A phenylalanine on a lysine-rich helix was the landmark of this site on FliJ, a bacterial flagellar protein, and the binder set against it was a nanobody. All structures and binding effects described here were computed, and none was measured.

Target: MSKLDELKKRERELLYQLEDNGKEKYRTKELIETFEGYDRASHRYQNDLWEAAYQSRYAGQLEETLLQRNQLKNQILENLSYRMDDLKKEKFRLEGDLDAVYYERRKELEREEEKRHGH

Starting nanobody: QVQLVESGGGLVQAGGSLRLSCAASGSTISGYAIGWYRQAPGKQRELVAVIDPDGDTMYADSVEGRSTISSDNAKNTVYLQLSSLKPEDTAVYYCNAREYVGGVPAEENRYWGQGTQVTVSS

Modelled complex:
């Protein structure tokens, strides 16, 4: 396999990975938005529940349960945020690798032109 | 077609700050990822920061925490704010516009500016 053939294969692999990265970014954004929608609906239910029970003998236990639920919610959103950050970093790396392939392709084409016209 | 002109470079003392500008003409920047690259003498050109068409930003580790990339679509301009400058930041800084087609970057980088020199003295 020639150097140019190797570079073209690498380019195709990088473009495929960039396309896949974009699809994963879109999917992750949709998950965040969907989860935030569910969280807003759940928050209304939690407020209603607290208003109904805050004077009961179970108010302390309910408060602790609601706190634990909020902590879990925050963990889920944080994990989705980490996934988004990882996808952005991956895109940055892939685009850098692609730029390197384009640079090496230009150099190899110059060498081939010199062989055709050179001494 | 997009033409890019960098400005805002110069000589600055270590610890100082500069704001680089990448002014675009010929097309709006809204469909492009705008990246800032730099090349020090004897070194390879490296990516410094990028802002994509969605407004998401990414930074190289070497400048993370002391750089900010932003866009002003009304002025068709992208800015790179550099602070806490070090002598190692001395380089020619280039901006680059990379078109997205169908959510995928174009096959090659299409538009480069001429560069602006940043020199950081100790």
């Amino acid at each position: 396999m020639s150097k140019l053939d190797e570079l073209k294969k690498r380019e195709r692999e990088l473009l495929y990975q960039l396309e896949d990265n974009g699809k994963e970014k879109y999917r992750t954004k949709e998950l965040i938005e969907t989860f935030e929608g569910y969280d807003r609906a759940s928050h209304r239910y939690q407020n209603d529940l607290w208003e109904a029970a805050y004077q009961s003998r179970y108010a302390g236990q309910l408060e602790e349960t609601l706190l634990q639920r909020n902590q879990l919610k925050n963990q889920i959103l944080e994990n989705l945020s980490y996934r988004m950050d990882d996808l952005k970093k991956e895109k940055f790396r892939l685009e850098g690798d692609l730029d390197a392939v384009y640079y090496e392709r230009r150099k190899e084409l110059e060498r081939e032109e010199e062989k055709r016209h050179g001494h | 077609q997009v033409q890019l002109v960098e400005s805002g470079g110069g000589l600055v003392q270590a610890g100082g700050s500069l704001r680089l500008s990448c002014a675009a003409s010929g097309s709006t920047i809204s469909g492009y990822a705008i990246g800032w690259y730099r090349q020090a003498p004897g070194k390879q050109r490296e990516l410094v920061a990028v802002i994509d068409p969605d407004g998401d930003t990414m930074y190289a580790d070497s400048v993370e925490g002391r750089s900010t990339i932003s866009s002003d679509n009304a002025k068709n301009t992208v800015y790179l704010q550099l602070s806490s400058l070090k002598p190692e930041d001395t380089a020619v800084y280039y901006c680059n516009a990379r078109e997205y087609v169908g959510g995928v970057p174009a096959e090659e980088n299409r538009y480069w500016g001429q560069g602006t020199q940043v020199t950081v003295s100790s």

Numbering runs sequentially along each chain, with no antibody scheme. At the start, binder L47, V50, M58 and A60 surrounded that phenylalanine, target F92. CDR2 aspartates paired with target lysines, and CDR3 reached toward target L18, E95 and Y102.

## Mutant 1: Y59->E

Y59->E left predicted binding about the same. This CDR2 tyrosine had only grazed target F92, and the glutamate found no steady partner. Binder P105 picked up target E95 while binder V104 let go of target E19. The starting design remained the running best.

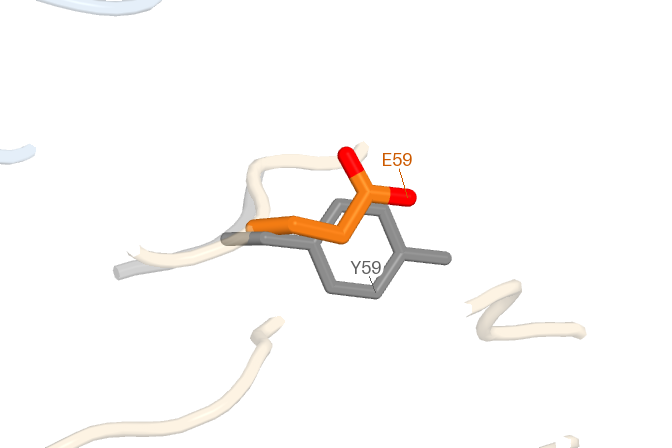
Y59->E, with no target residue near enough to draw; close-ups show old side chains in gray, new ones in orange and target residues in blue. In every panel, a dashed line is a polar contact in that particular model; some don't hold up in repeat predictions, and the text doesn't count them.

## Mutant 2: D54->I + D56->N

D54->I + D56->N gave a poorer predicted binder. In CDR2, D54 had formed a salt bridge with target K29, and D56 with target K25 and K88. The mutant could not be placed reliably. Removing two negative charges beside lysines was a plausible cause, though neither replacement could be blamed individually.

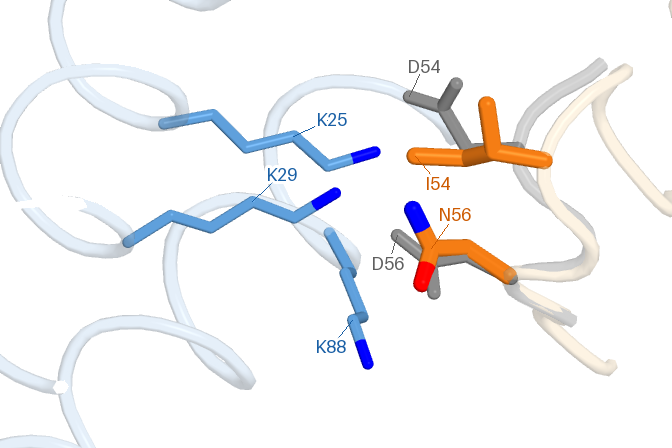
D54->I + D56->N laid onto the earlier pose, with target K25, K29 and K88.

## Mutant 3: M58->Q

M58->Q was predicted to bind far better and became the running best. The CDR2 methionine had packed against target K88, K89 and F92, and glutamine kept K88 and F92. Elsewhere, binder R45 gained a salt bridge to target D99 as binder Y37 and R98 lost their bonds to it, and binder L47 settled against target E95 and G96. A polar tip may have suited the lysine-lined surroundings, but the gain could also have come from this wider rearrangement.

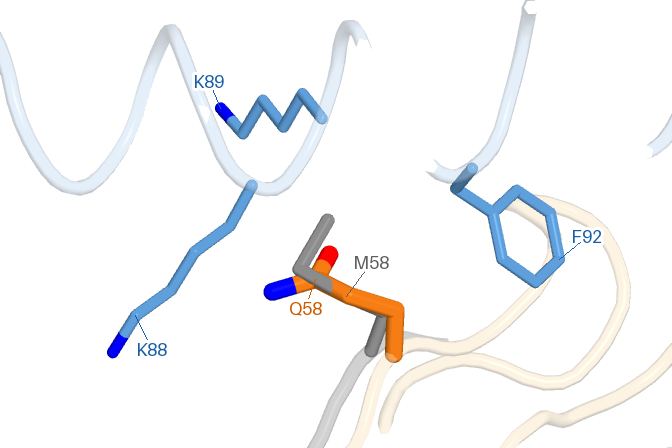
M58->Q with target K88, K89 and F92.

## Mutant 4: D52->N

D52->N underperformed badly in silico. The CDR2 aspartate had paired with target K91 while sitting near the like-charged target E95. Asparagine kept the shape without the charge, and no dependable pose emerged. The salt bridge apparently outweighed any repulsion.

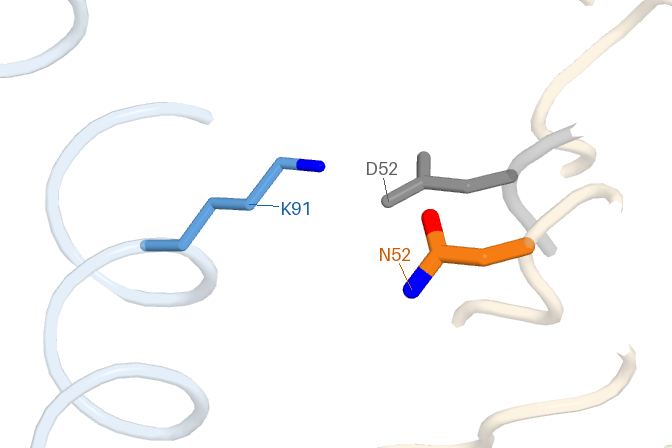
D52->N with target K91.

## Mutant 5: Y100->F + E108->I

Y100->F + E108->I was expected to hurt greatly. In the running best, CDR3 Y100 only brushed target K91, and E108 had no lasting contact. The mutant's placement was uncertain, and these sparse contacts explained neither the loss nor which replacement caused it.

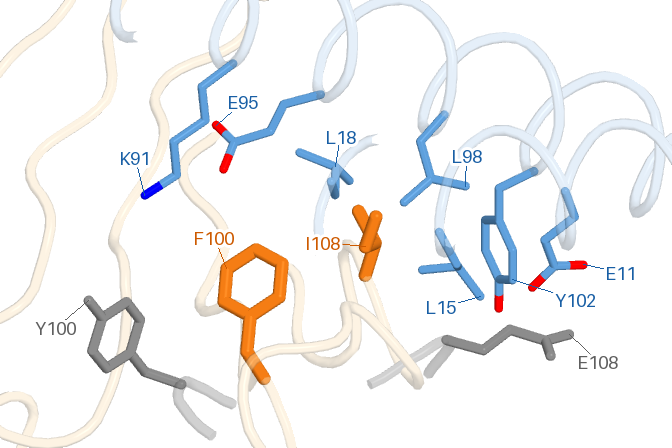
Y100->F + E108->I laid onto the earlier pose, with target residues including L18, K91, E95 and Y102.

## Mutant 6: Y59->W

Y59->W performed about as well as the running best in silico and was not kept. Tryptophan skimmed target F92 just as tyrosine had. With glutamate also tolerated, this side chain seemed peripheral.

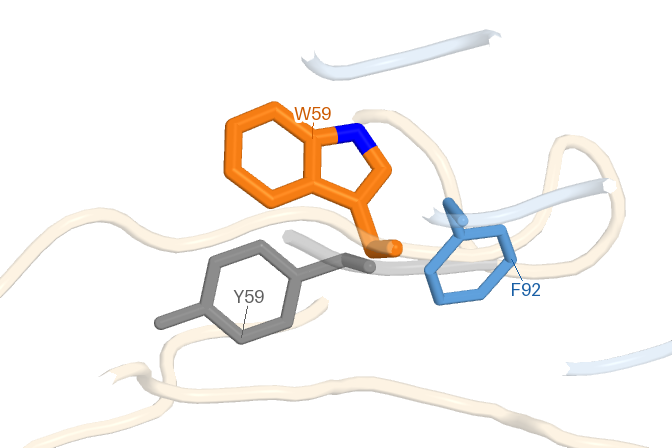
Y59->W with target F92.

## Mutant 7: Q58->L

Q58->L made a much poorer predicted binder. Glutamine had rested on target K88 and F92, whereas leucine left the binding mode unresolved. A hydrophobic residue might look natural beside phenylalanine, but leucine's branching and lack of a polar tip perhaps fitted this spot badly.

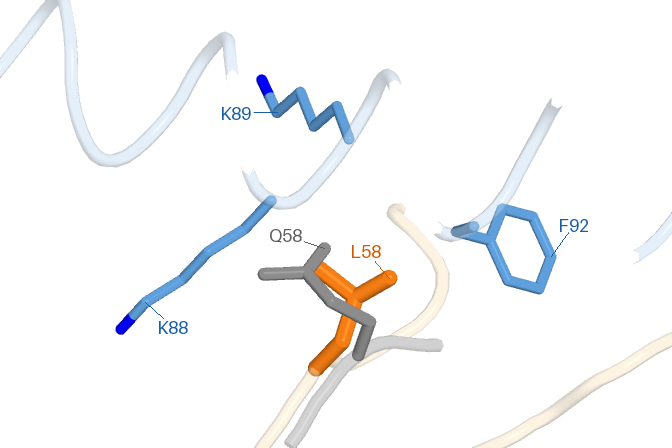
Q58->L with target K88, K89 and F92.

## Mutant 8: Q58->D

Q58->D was predicted to bind far worse. Despite the nearby lysines, aspartate yielded no trustworthy pose, and it may have been too short to reproduce glutamine's packing on target K88 and F92. Together, the four residues tried here suggested a need for both reach and a neutral polar end.

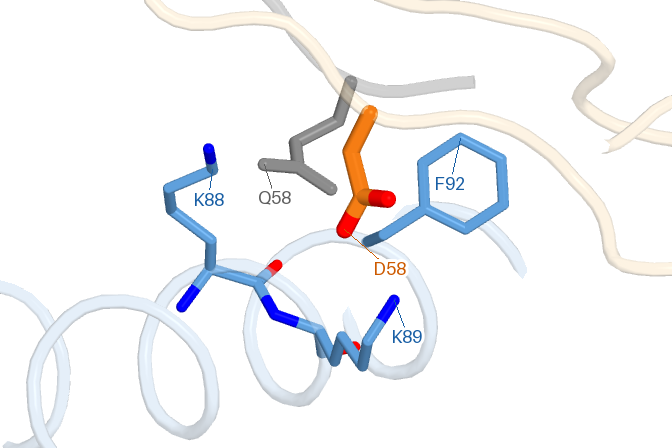
Q58->D with target K88, K89 and F92.

## Mutant 9: D56->G

D56->G was expected to hurt severely. The aspartate had bridged to target K25 and K88 and also packed against K88. Glycine, which gave no reliable pose, had no side chain for either job and may also have loosened CDR2.

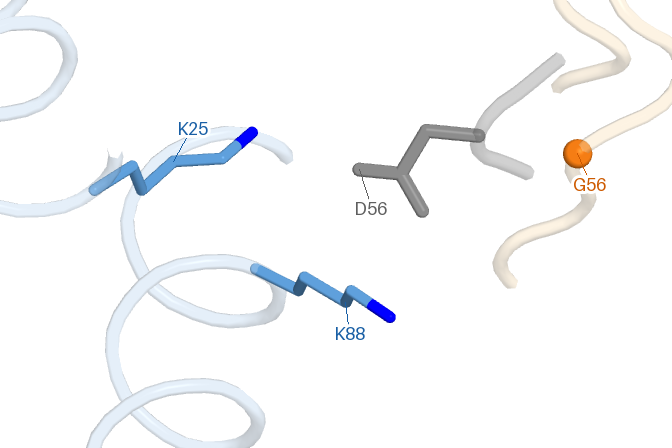
D56->G with target K25 and K88.

## Mutant 10: D54->E + E108->D

D54->E + E108->D underperformed by a wide margin in silico. Binder D54 by now barely reached target K25, and binder E108 had no steady partner. Both replacements preserved charge, yet the mutant could not be docked convincingly. The contacts offered no explanation.

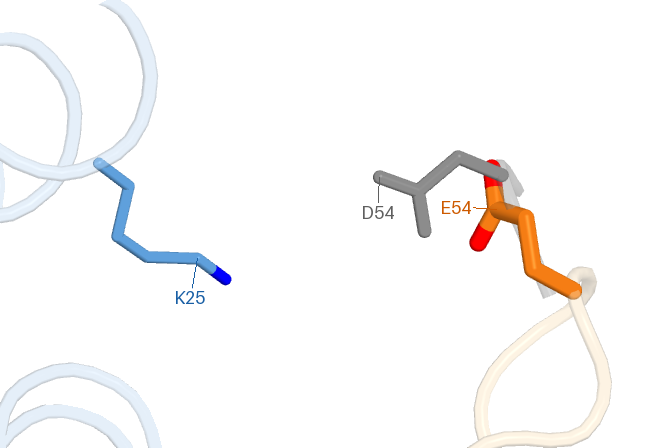
D54->E with target K25.

## Mutant 11: A106->S

A106->S was expected neither to help nor to hurt. Neither side chain at this CDR3 position held a target contact, although binder R110 stopped packing against target D99. The running best stayed as it was.

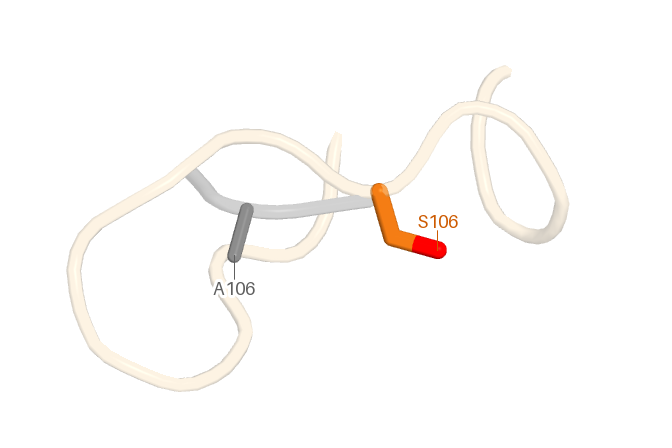
A106->S with the old binder laid onto the new pose and no target residue near enough to draw.

## Mutant 12: D56->W

D56->W was a far poorer predicted binder. A bulky neutral ring replaced the carboxylate serving target K25 and K88, and the pose became uncertain. Since both glycine and tryptophan fared badly, the missing charge was a simpler explanation than size.

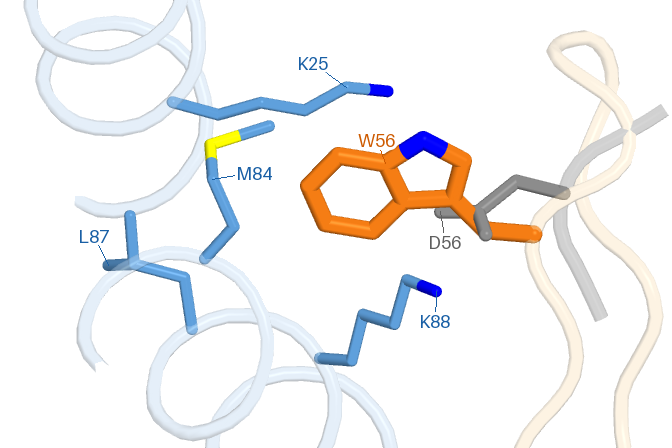
D56->W with target K25, M84, L87 and K88.

## Mutant 13: P105->R

P105->R was predicted to bind much worse. The CDR3 proline had only lightly touched target L15 and E95. Arginine could in principle have paired with E95, but no clear pose formed. Proline's rigid backbone may have been holding the loop in shape.

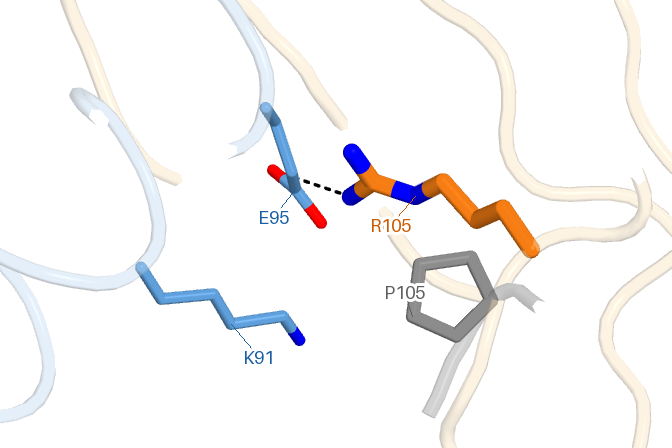
P105->R with target K91 and E95.

## Mutant 14: P105->F

P105->F underperformed in silico. Phenylalanine packed against target L18, K91 and E95, a fuller engagement than proline's glancing one. The added packing did not pay off, which again pointed to a possible role for proline in shaping CDR3.

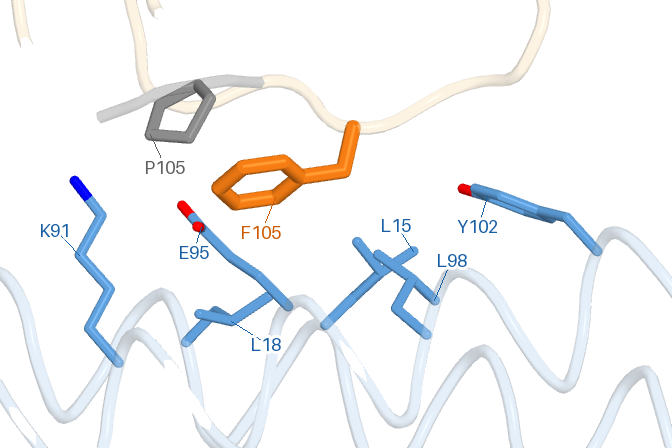
P105->F with the old binder laid onto the new pose, and target residues including L18, K91 and E95.

## Mutant 15: P105->S

P105->S was expected to hurt. The position gained a backbone hydrogen bond to target Y102, but binder L47 lost its packing on target E95, and binder D56 its bridge to target K25. Binder D52 also moved away from E95. Charged, aromatic and small polar residues had all fallen short, consistent with a preference for proline's geometry.

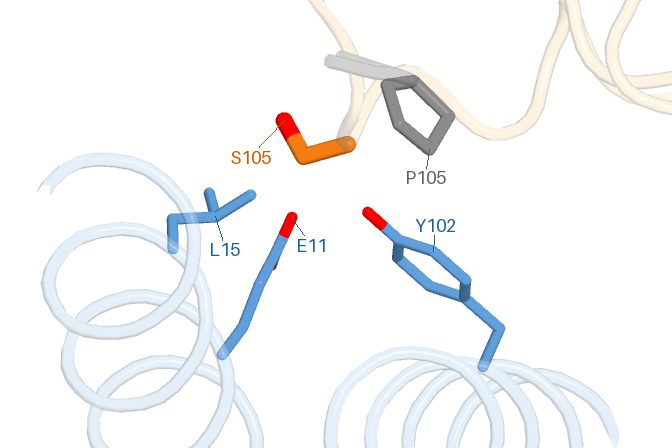
P105->S with the old binder laid onto the new pose, and target E11, L15 and Y102.

## Mutant 16: D56->Q + R110->N

D56->Q + R110->N was predicted to bind far worse, with no credible pose. Binder D56 had paired with target K25 and K88, while CDR3 R110 had packed on target D99 and Y102 and bridged to D99. The result matched earlier losses of D56's charge, but the two effects could not be separated.

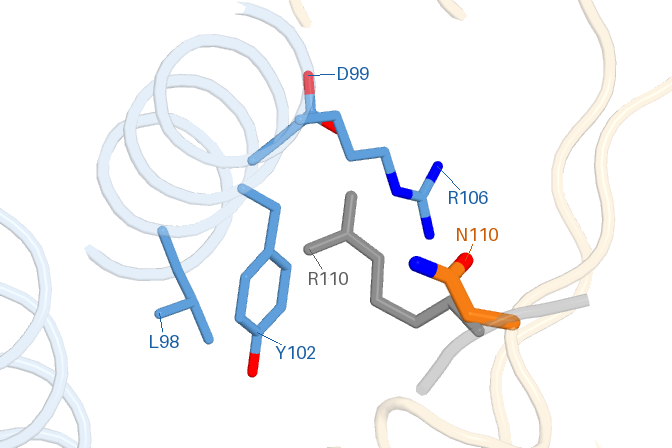
R110->N with target L98, D99, Y102 and R106.

## Mutant 17: G103->F

G103->F outperformed the running best in silico and took its place. This CDR3 glycine had made no steady contact, whereas phenylalanine lay against target G22 and K23. Lacking a side chain, G22 probably left room for a ring on the helix surface. The gain came even though binder D56 lost target K25 and binder R110 lost target D99.

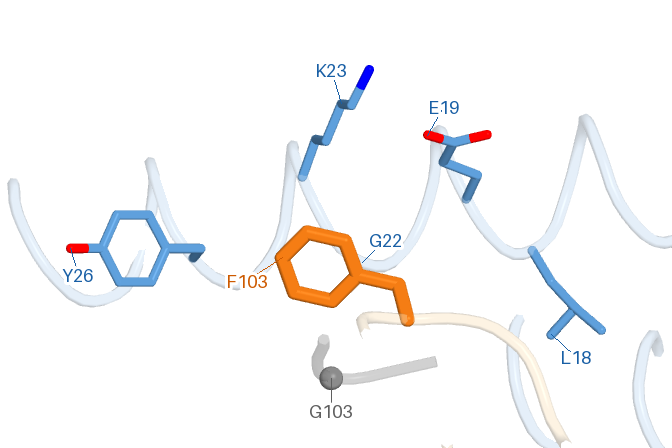
G103->F with target L18, E19, G22, K23 and Y26.

## Mutant 18: R98->K + R110->I

R98->K + R110->I gave a better predicted binder and was carried forward. In CDR3, lysine kept arginine's salt bridge to target E95, and isoleucine kept the packing on target Y102, while binder P105 lost touch with target L18. With its D99 bridge already gone, position 110 may have suited a hydrophobic residue. The contacts did not explain the gain, however, and neither replacement was tested alone.

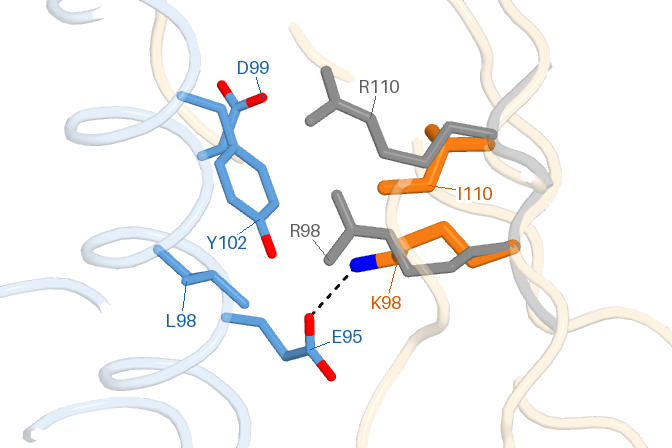
R98->K + R110->I with target E95, L98, D99 and Y102.

## The resulting design

The overall best carried M58->Q + R98->K + G103->F + R110->I. It was predicted to bind far better than the start, with a confidently modelled interface.

Final nanobody: QVQLVESGGGLVQAGGSLRLSCAASGSTISGYAIGWYRQAPGKQRELVAVIDPDGDTQYADSVEGRSTISSDNAKNTVYLQLSSLKPEDTAVYYCNAKEYVGFVPAEENIYWGQGTQVTVSS

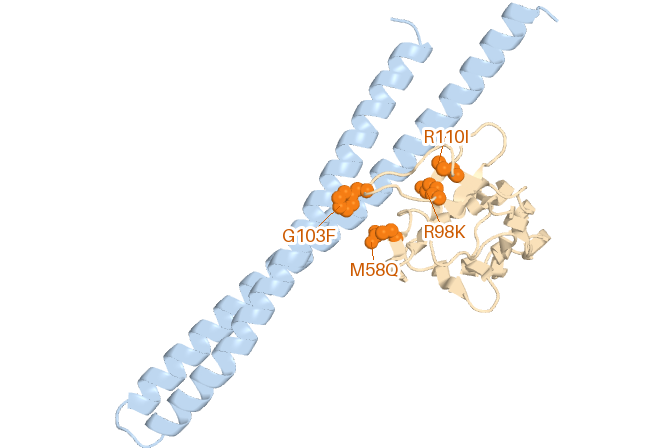
The final complex, with the target pale blue, the binder pale orange and side chains that differ from the start as orange spheres.

The predictions favored enclosing target F92 with binder L47, V50, A60 and a glutamine at 58. They also favored complementary charges along that helix: aspartates at binder 52 and 56 for target K91 and K88, a basic residue at binder 98 for target E95, and framework R45 for target D99.

In CDR3, the models preferred an aromatic ring at 103 over target G22 and proline at 105. In the final model, binder V104 covered target L15 and L18, binder Y100 hydrogen-bonded to target E95, and binder I110 and E107 lay against target Y102, with E107 also pairing with target R105.

Binder positions 59 and 106 tolerated the replacements tried. The predictions argued against removing the charge at 52 or 56, placing leucine or aspartate at 58, or giving up the proline at 105, even for more contact.